Interviewer: The target is a DUF4087 domain-containing protein, possibly just one domain of it, and its partner is a 63-residue minibinder.

Target sequence: MSPHTLLVALAILTLPQLAFAKENRCGWIQNPTPGNYWLDDSEGMWVLLTQGSDEEPIGMENFPDISTGDYVASNGNYGYTCGCIQAETERSTDSQDSAVGRITAIYGVKLLPLKKCLADPALPRPE

Starting binder: NLGLTKEEQFAQIDKQHQENMEMVEVLAVIQGPEIAEPVKKKFIEESIQAIRKLKKINRELEQ

Structure prediction before any mutation:
């Protein structure tokens, strides 16, 4: 095996993997109406769940009852909290979509005090 | 706002969305999923936009 053959093989091994990586996305976790969930982070809106949609994220069992956190009930029992979602995402390709993308898998959620999101200048207003 | 509370305005968006999803189900049975799926996507986007617009209006009224 020549030295040039070994160098080519090593270069191939160092190429970026095309596998989707887990992302940690933090911001306002919104439940404004029944069956509708999204995340507002520094990049924009990421849809988790829309009522009646067949496009439910893998790992929805990892998504907690967010009303148990530091929660603002801005519409009856519906509202928002601050948190981080460990997720996989798919970006929207339609410039007319309101969302930047959707969350396709959920590995975990960490609920945070409202003050964490309120203090972050990169986040939009939660309401 | 036609005299509706904030909660009632959100509920009206939700009710319209549920009716739209029922129509999509009928369309899928009658004309097939390839015809129904784009209509479903459009209704979902319209509901998201309606919710976002109402949240913006409510935020502005608080000022």

What is the site like?

Designer: It combines target strand residues, including W38, D40, M45 and N75, with loops around T33, Q51, D97 and E127. The binder meets it with two helices. All the structures and binding changes here are computed predictions, not measurements.

Interviewer: How would binding shift if the binder took on K6->E + F10->N?

Designer: It would likely weaken. In helix 1, F10 rests against target T33 and N75, while K6 only grazes target S74 and N75. The variant cannot be placed reliably, so its contacts explain nothing, and neither swap can be singled out.

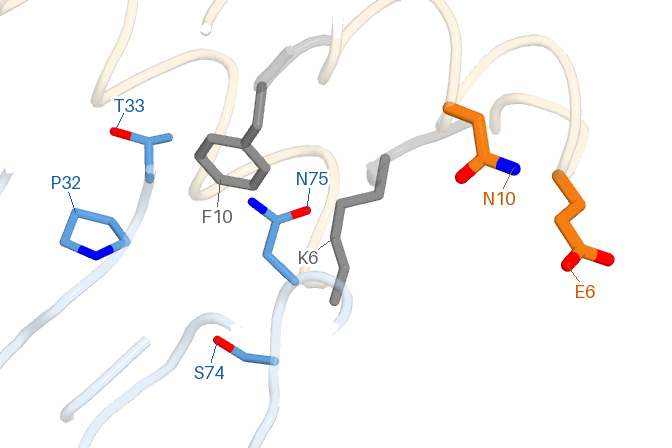
K6->E + F10->N laid onto the earlier pose near target P32, T33, S74 and N75, with old side chains gray, new ones orange and target residues blue. Here and below, any dashes link polar atoms that lie close in one sampled model; the text goes by what most predictions agree on, which may be fewer bonds.

Interviewer: Does K55->M impair binding?

Designer: No, predicted binding improves greatly, and this becomes the working design. The helix 2 lysine hydrogen-bonds to target Q30 and the P126 backbone. Methionine instead lies against target E127, and binder I48 gains contact with target W38. An uncharged side chain may suit this spot better.

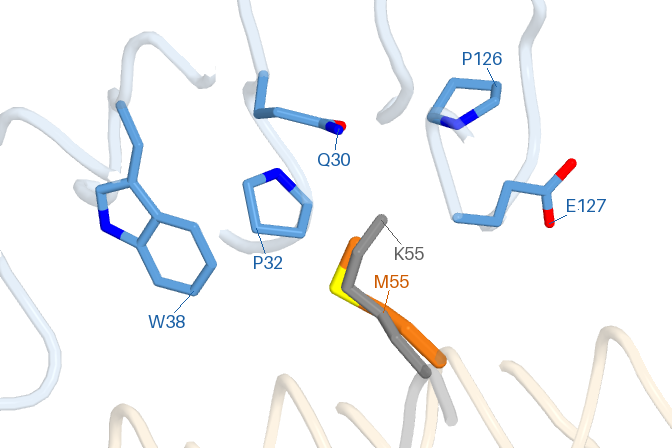
K55->M with target Q30, P32, W38, P126 and E127.

Interviewer: Tighter or looser after R52->M?

Designer: Looser, in the prediction. R52, on helix 2, lies along target W38 and M45 and forms a salt bridge with target D40. Methionine keeps the nonpolar contacts and reaches target S98, but cannot pair with the acid, which probably explains the loss.

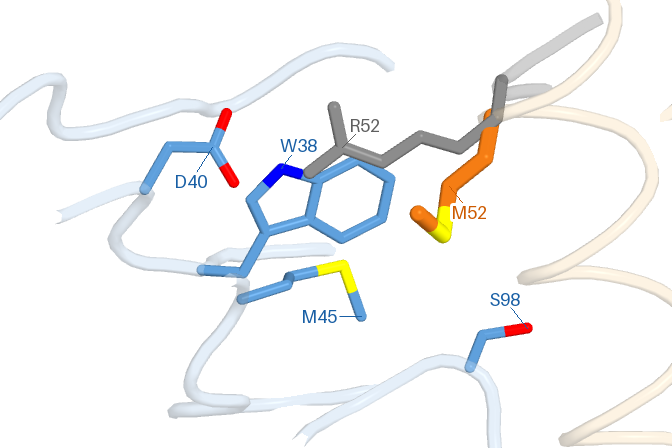
R52->M with target W38, D40, M45 and S98.

Interviewer: How would binding shift with R52->I?

Designer: It would probably weaken. Isoleucine still touches target W38 but loses M45 and the D40 salt bridge. A short, branched hydrocarbon seems to replace neither arginine's reach nor its charge.

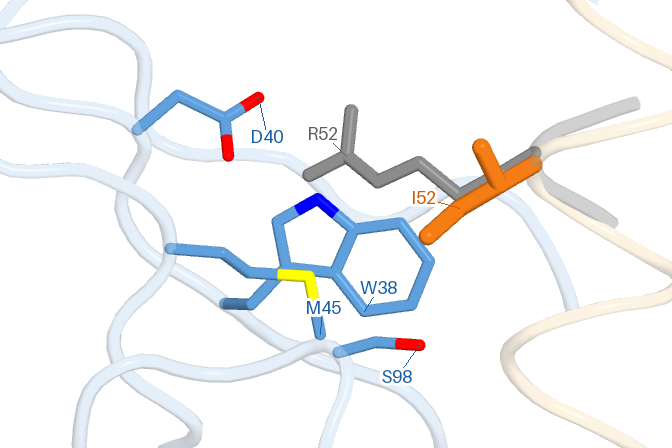
R52->I with target W38, D40, M45 and S98.

Interviewer: Does R52->F impair binding?

Designer: Yes, predicted binding falls sharply. Of arginine's target partners, the ring keeps only M45, and binder I48 loses target W38. New hydrogen bonds to the target backbone elsewhere do not compensate. The missing D40 salt bridge is common to these replacements, so R52 stays.

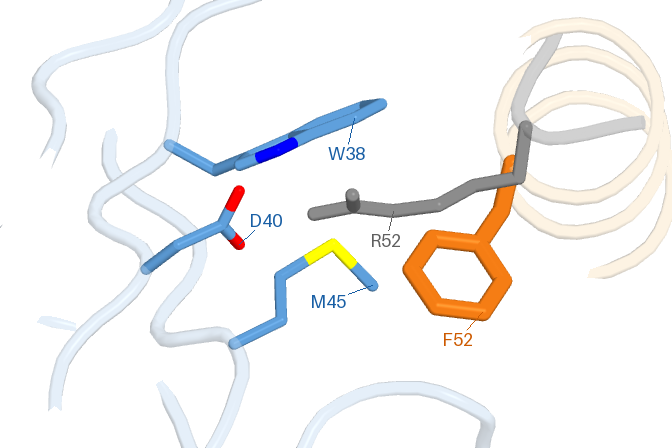
R52->F with target W38, D40 and M45.

Interviewer: Tighter or looser after F10->N alone?

Designer: Looser, by the model. Asparagine still touches target T33 and hydrogen-bonds to N75, but binder E7 and K40 lose their hydrogen bonds to the target backbone. The broad phenyl ring may seat the binder in a way a small amide cannot.

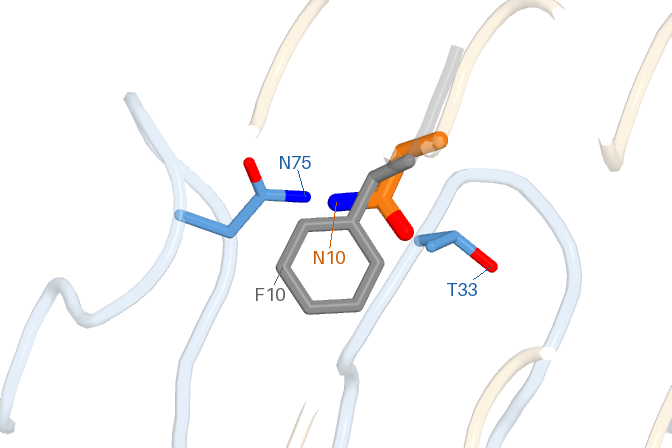
F10->N with target T33 and N75.

Interviewer: What would S47->H do to binding?

Designer: It would probably strengthen it greatly, and the swap joins the working design. Serine at this helix 2 position has no lasting target contact, whereas histidine reaches target Q51. Binder D14 also gains a hydrogen bond to target T33, and a repulsion between binder E37 and target D54 disappears. The larger side chain plausibly fills a gap and adjusts how both helices sit.

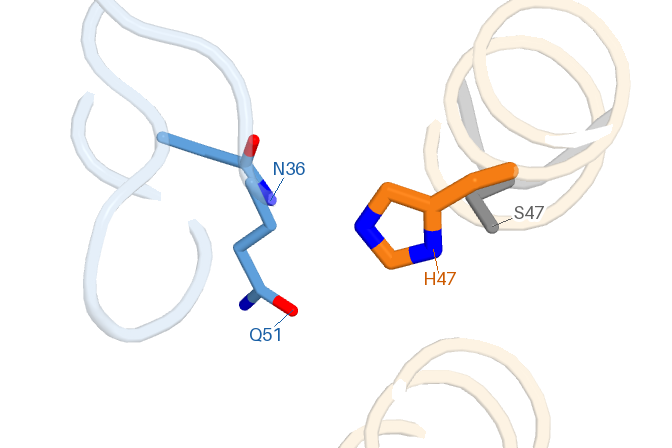
S47->H with target N36 and Q51.

Interviewer: Does M21->Q impair binding?

Designer: Yes, severely, according to the prediction. Binder M21 sits against target G52, where the lack of a side chain leaves the backbone accessible. Nonpolar contact may matter there, but the variant has no dependable placement to confirm that.

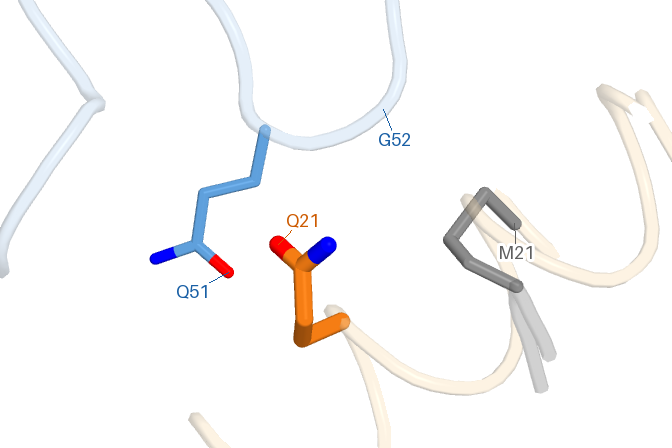
M21->Q laid onto the earlier pose, with target Q51 and G52.

Interviewer: Tighter or looser after E45->T?

Designer: Looser is the prediction. E45, on helix 2, is close to the like-charged target D97, but hydrogen-bonds to the side chain and backbone of target S98. Threonine only brushes target Q96 and S98. Losing those bonds apparently costs more than removing the repulsion saves.

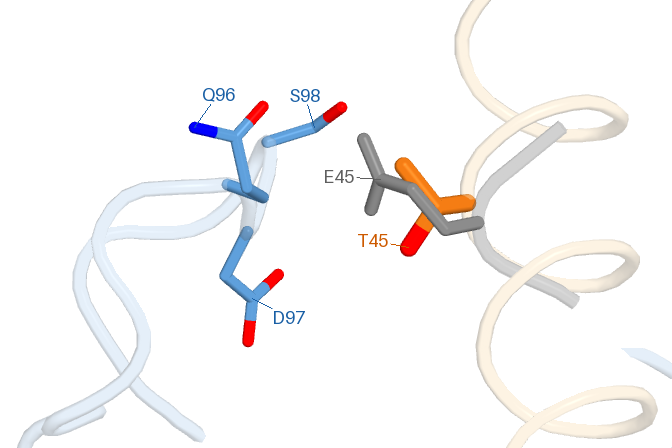
E45->T with target Q96, D97 and S98.

Interviewer: How would binding respond to M21->S?

Designer: It would likely weaken. Serine loses methionine's contact with target G52, and binder K40 loses its hydrogen bond to that glycine's backbone. As with glutamine, a polar replacement seems a poor way for helix 1 to support this loop.

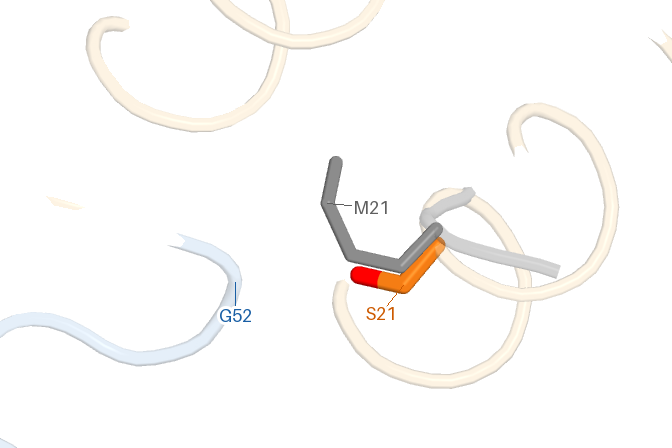
M21->S with target G52.

Interviewer: Does F10->N impair binding now that the binder carries H47?

Designer: Yes, and the predicted loss is large. Asparagine hydrogen-bonds to target N75 but gives up the ring's contact with target T33. Binder D14 also loses T33, and binder M21 leaves target G52, suggesting that the ring steadies much of helix 1.

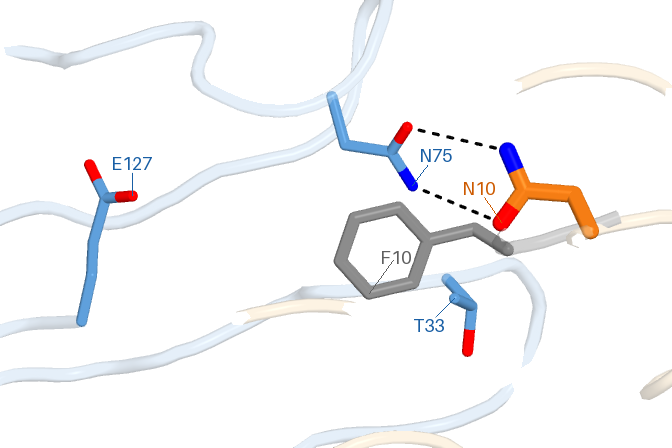
F10->N with target T33, N75 and E127.

Interviewer: Tighter or looser after F10->G + D14->E?

Designer: Much looser, as modelled. Glycine abandons target T33 and N75, and generally destabilizes helices. Glutamate keeps aspartate's hydrogen bond to target T33 but not the one to Q51. Removing the ring is a likely cause, though this round cannot separate the swaps.

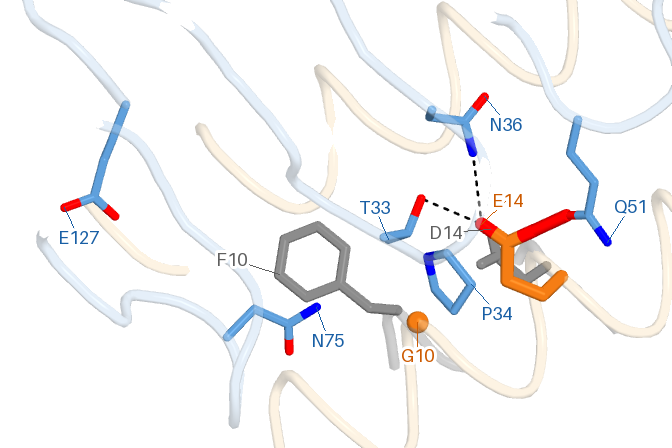
F10->G + D14->E with target T33, P34, N36, Q51, N75 and E127.

Interviewer: How would binding shift with F10->L + I51->Y?

Designer: It would likely weaken a great deal. Yet leucine still meets target T33 and N75, and tyrosine, on helix 2, meets target P32 and W38 as isoleucine does. Binder I44 shifts from target G52 to T50, and binder M55 loses target P32, but the contacts don't really explain so large a drop.

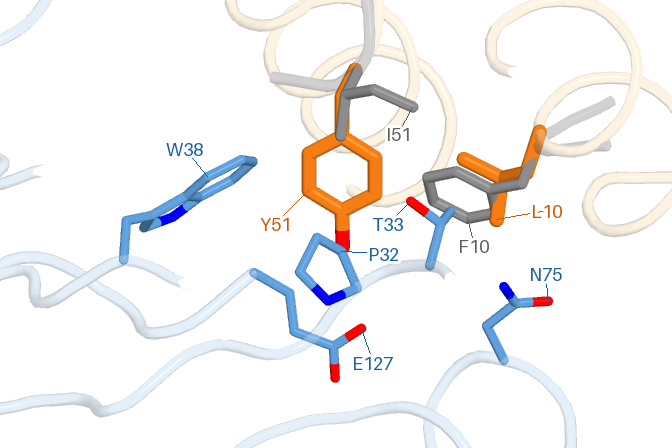
F10->L + I51->Y with target P32, T33, W38, N75 and E127.

Interviewer: Does E45->D impair binding?

Designer: No, predicted binding is about the same, and the working design keeps E45. Aspartate remains near target D97 and preserves the hydrogen bonds to target S98. Set beside threonine, this suggests those bonds matter more than side-chain length.

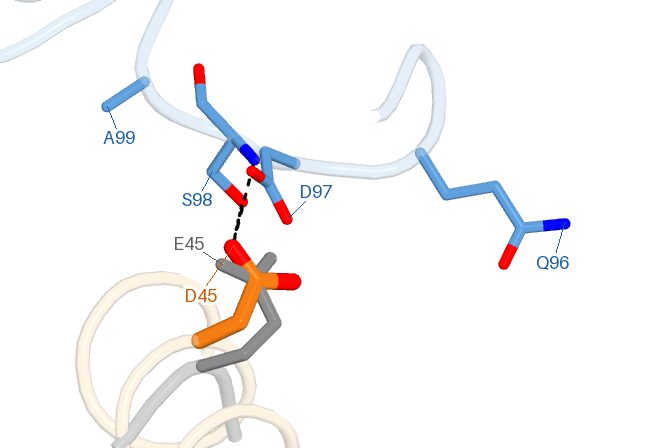
E45->D with target Q96, D97, S98 and A99.

Interviewer: Tighter or looser after E7->T + D14->H?

Designer: Probably looser. On helix 1, threonine trades glutamate's hydrogen bond to the target G76 backbone for one to N75. Histidine bonds to target Q51 and touches P34, but loses aspartate's hold on T33. The new bonds may be worth less than the old, though either swap could be responsible.

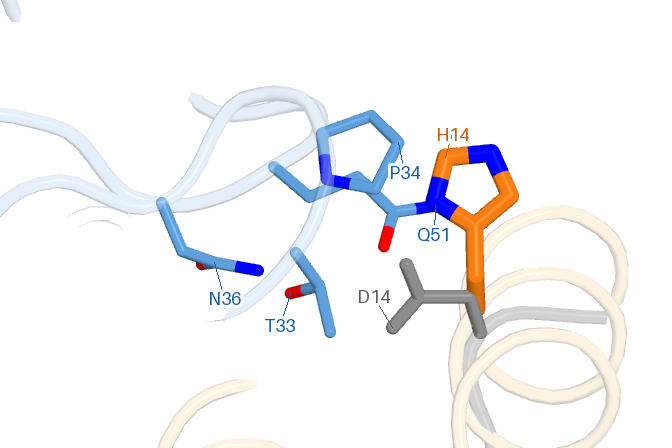
D14->H with target T33, P34, N36 and Q51.

Interviewer: What would E7->I do to binding?

Designer: It would likely weaken it. Isoleucine stays against target N75 and G76, but its side chain cannot hydrogen-bond to the G76 backbone. Binder D14 also loses target T33. This position may prefer a long polar side chain.

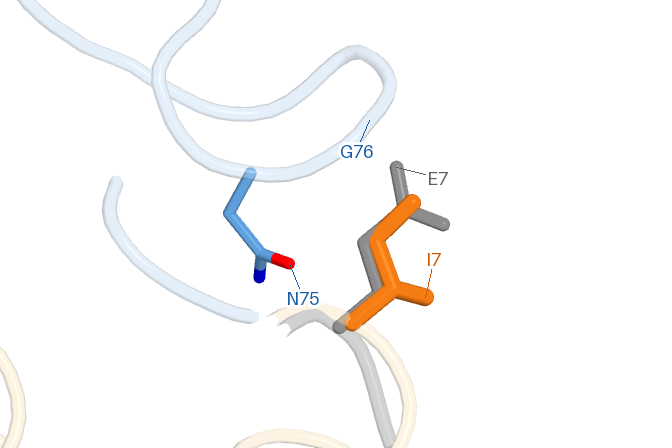
E7->I with target N75 and G76.

Interviewer: Does E45->R + R52->H impair binding?

Designer: Yes, binding is predicted to suffer. R45 removes the repulsion with target D97 and forms a salt bridge with target D94, but gives up the S98 hydrogen bonds. H52 keeps target M45 while losing W38 and D40. The new charge pair apparently cannot cover the combined losses.

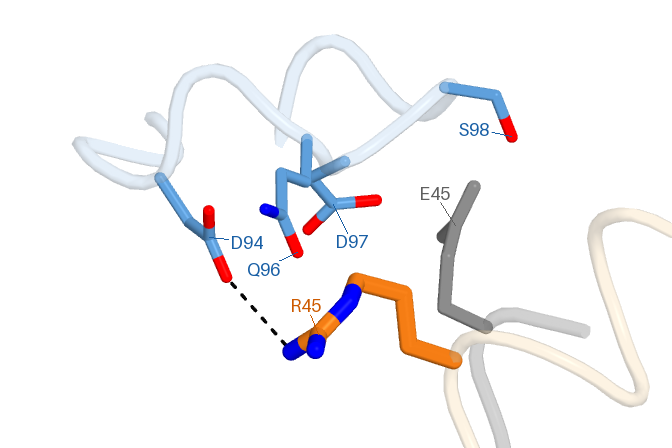
E45->R with target D94, Q96, D97 and S98.

Interviewer: Tighter or looser after H17->N + M55->Q?

Designer: Tighter, in the prediction, so both enter the working design. On helix 1, asparagine keeps histidine's hydrogen bond to the target Q51 backbone with less bulk. Glutamine exchanges methionine's contact with target P32 for a hydrogen bond to Q30 and contact with E127. Binder K6 and N58 also engage target E127. Glutamine may offer lysine's hydrogen bonding without its charge, but neither swap can take sole credit.

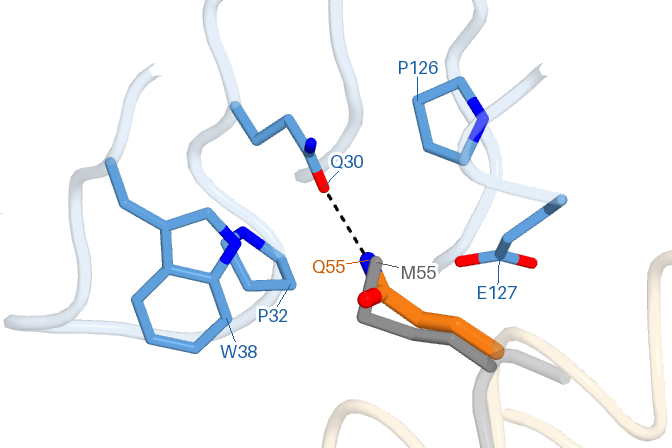
M55->Q with target Q30, P32, W38, P126 and E127.

Interviewer: How would binding shift with E7->R?

Designer: It would probably not shift much, so E7 stays. Arginine touches target G76 but loses the backbone hydrogen bond there and the contact with N75. That bond therefore seems dispensable in this design, and a long polar side chain of either charge may serve.

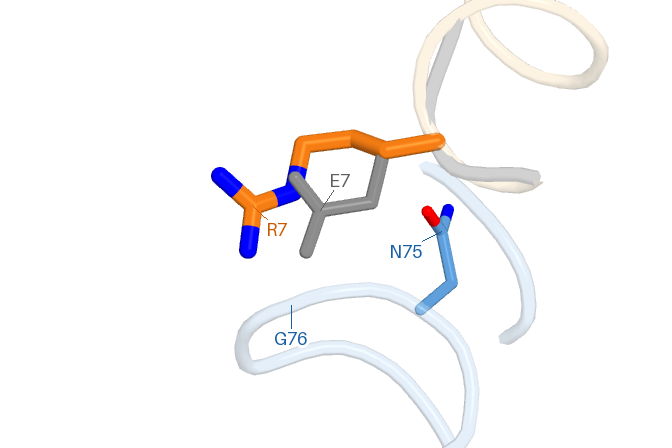
E7->R with target N75 and G76.

Interviewer: Which design comes out best overall?

Designer: The one carrying H17->N + S47->H + K55->Q relative to the start. Its predicted binding is far better than the starting binder's, and its interface is modelled with confidence.

Final binder: NLGLTKEEQFAQIDKQNQENMEMVEVLAVIQGPEIAEPVKKKFIEEHIQAIRKLQKINRELEQ

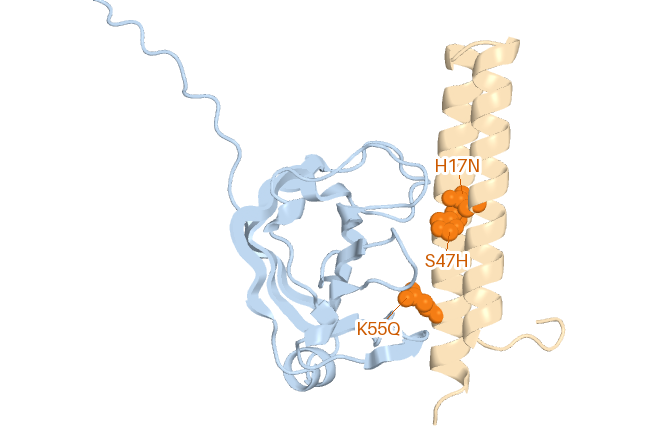
The final complex, with the target pale blue, the binder pale orange and the side chains that differ from the start as orange spheres.

Interviewer: What does this target want from a binder?

Designer: On helix 1, the predictions favor phenylalanine at 10 against target T33 and N75, and methionine at 21 against target G52. Between them, binder D14 and N17 supply hydrogen bonds around target Q51, though neither is varied alone. Position 7 accepts glutamate or arginine.

On helix 2, they favor arginine at 52 to pair with target D40, histidine at 47 to reach target Q51 and N36, and glutamate or aspartate at 45 to bond with target S98. Position 55 does better uncharged, with glutamine meeting target Q30 in the best design. Binder I48 and I51 provide nonpolar contact with target M45, P32 and W38.

The predictions argue against small or polar residues at binder position 10, polar ones at 21, hydrophobic replacements at 52, threonine at 45 and isoleucine at 7. They also caution against judging a swap by a new hydrogen bond or salt bridge without checking what it displaces.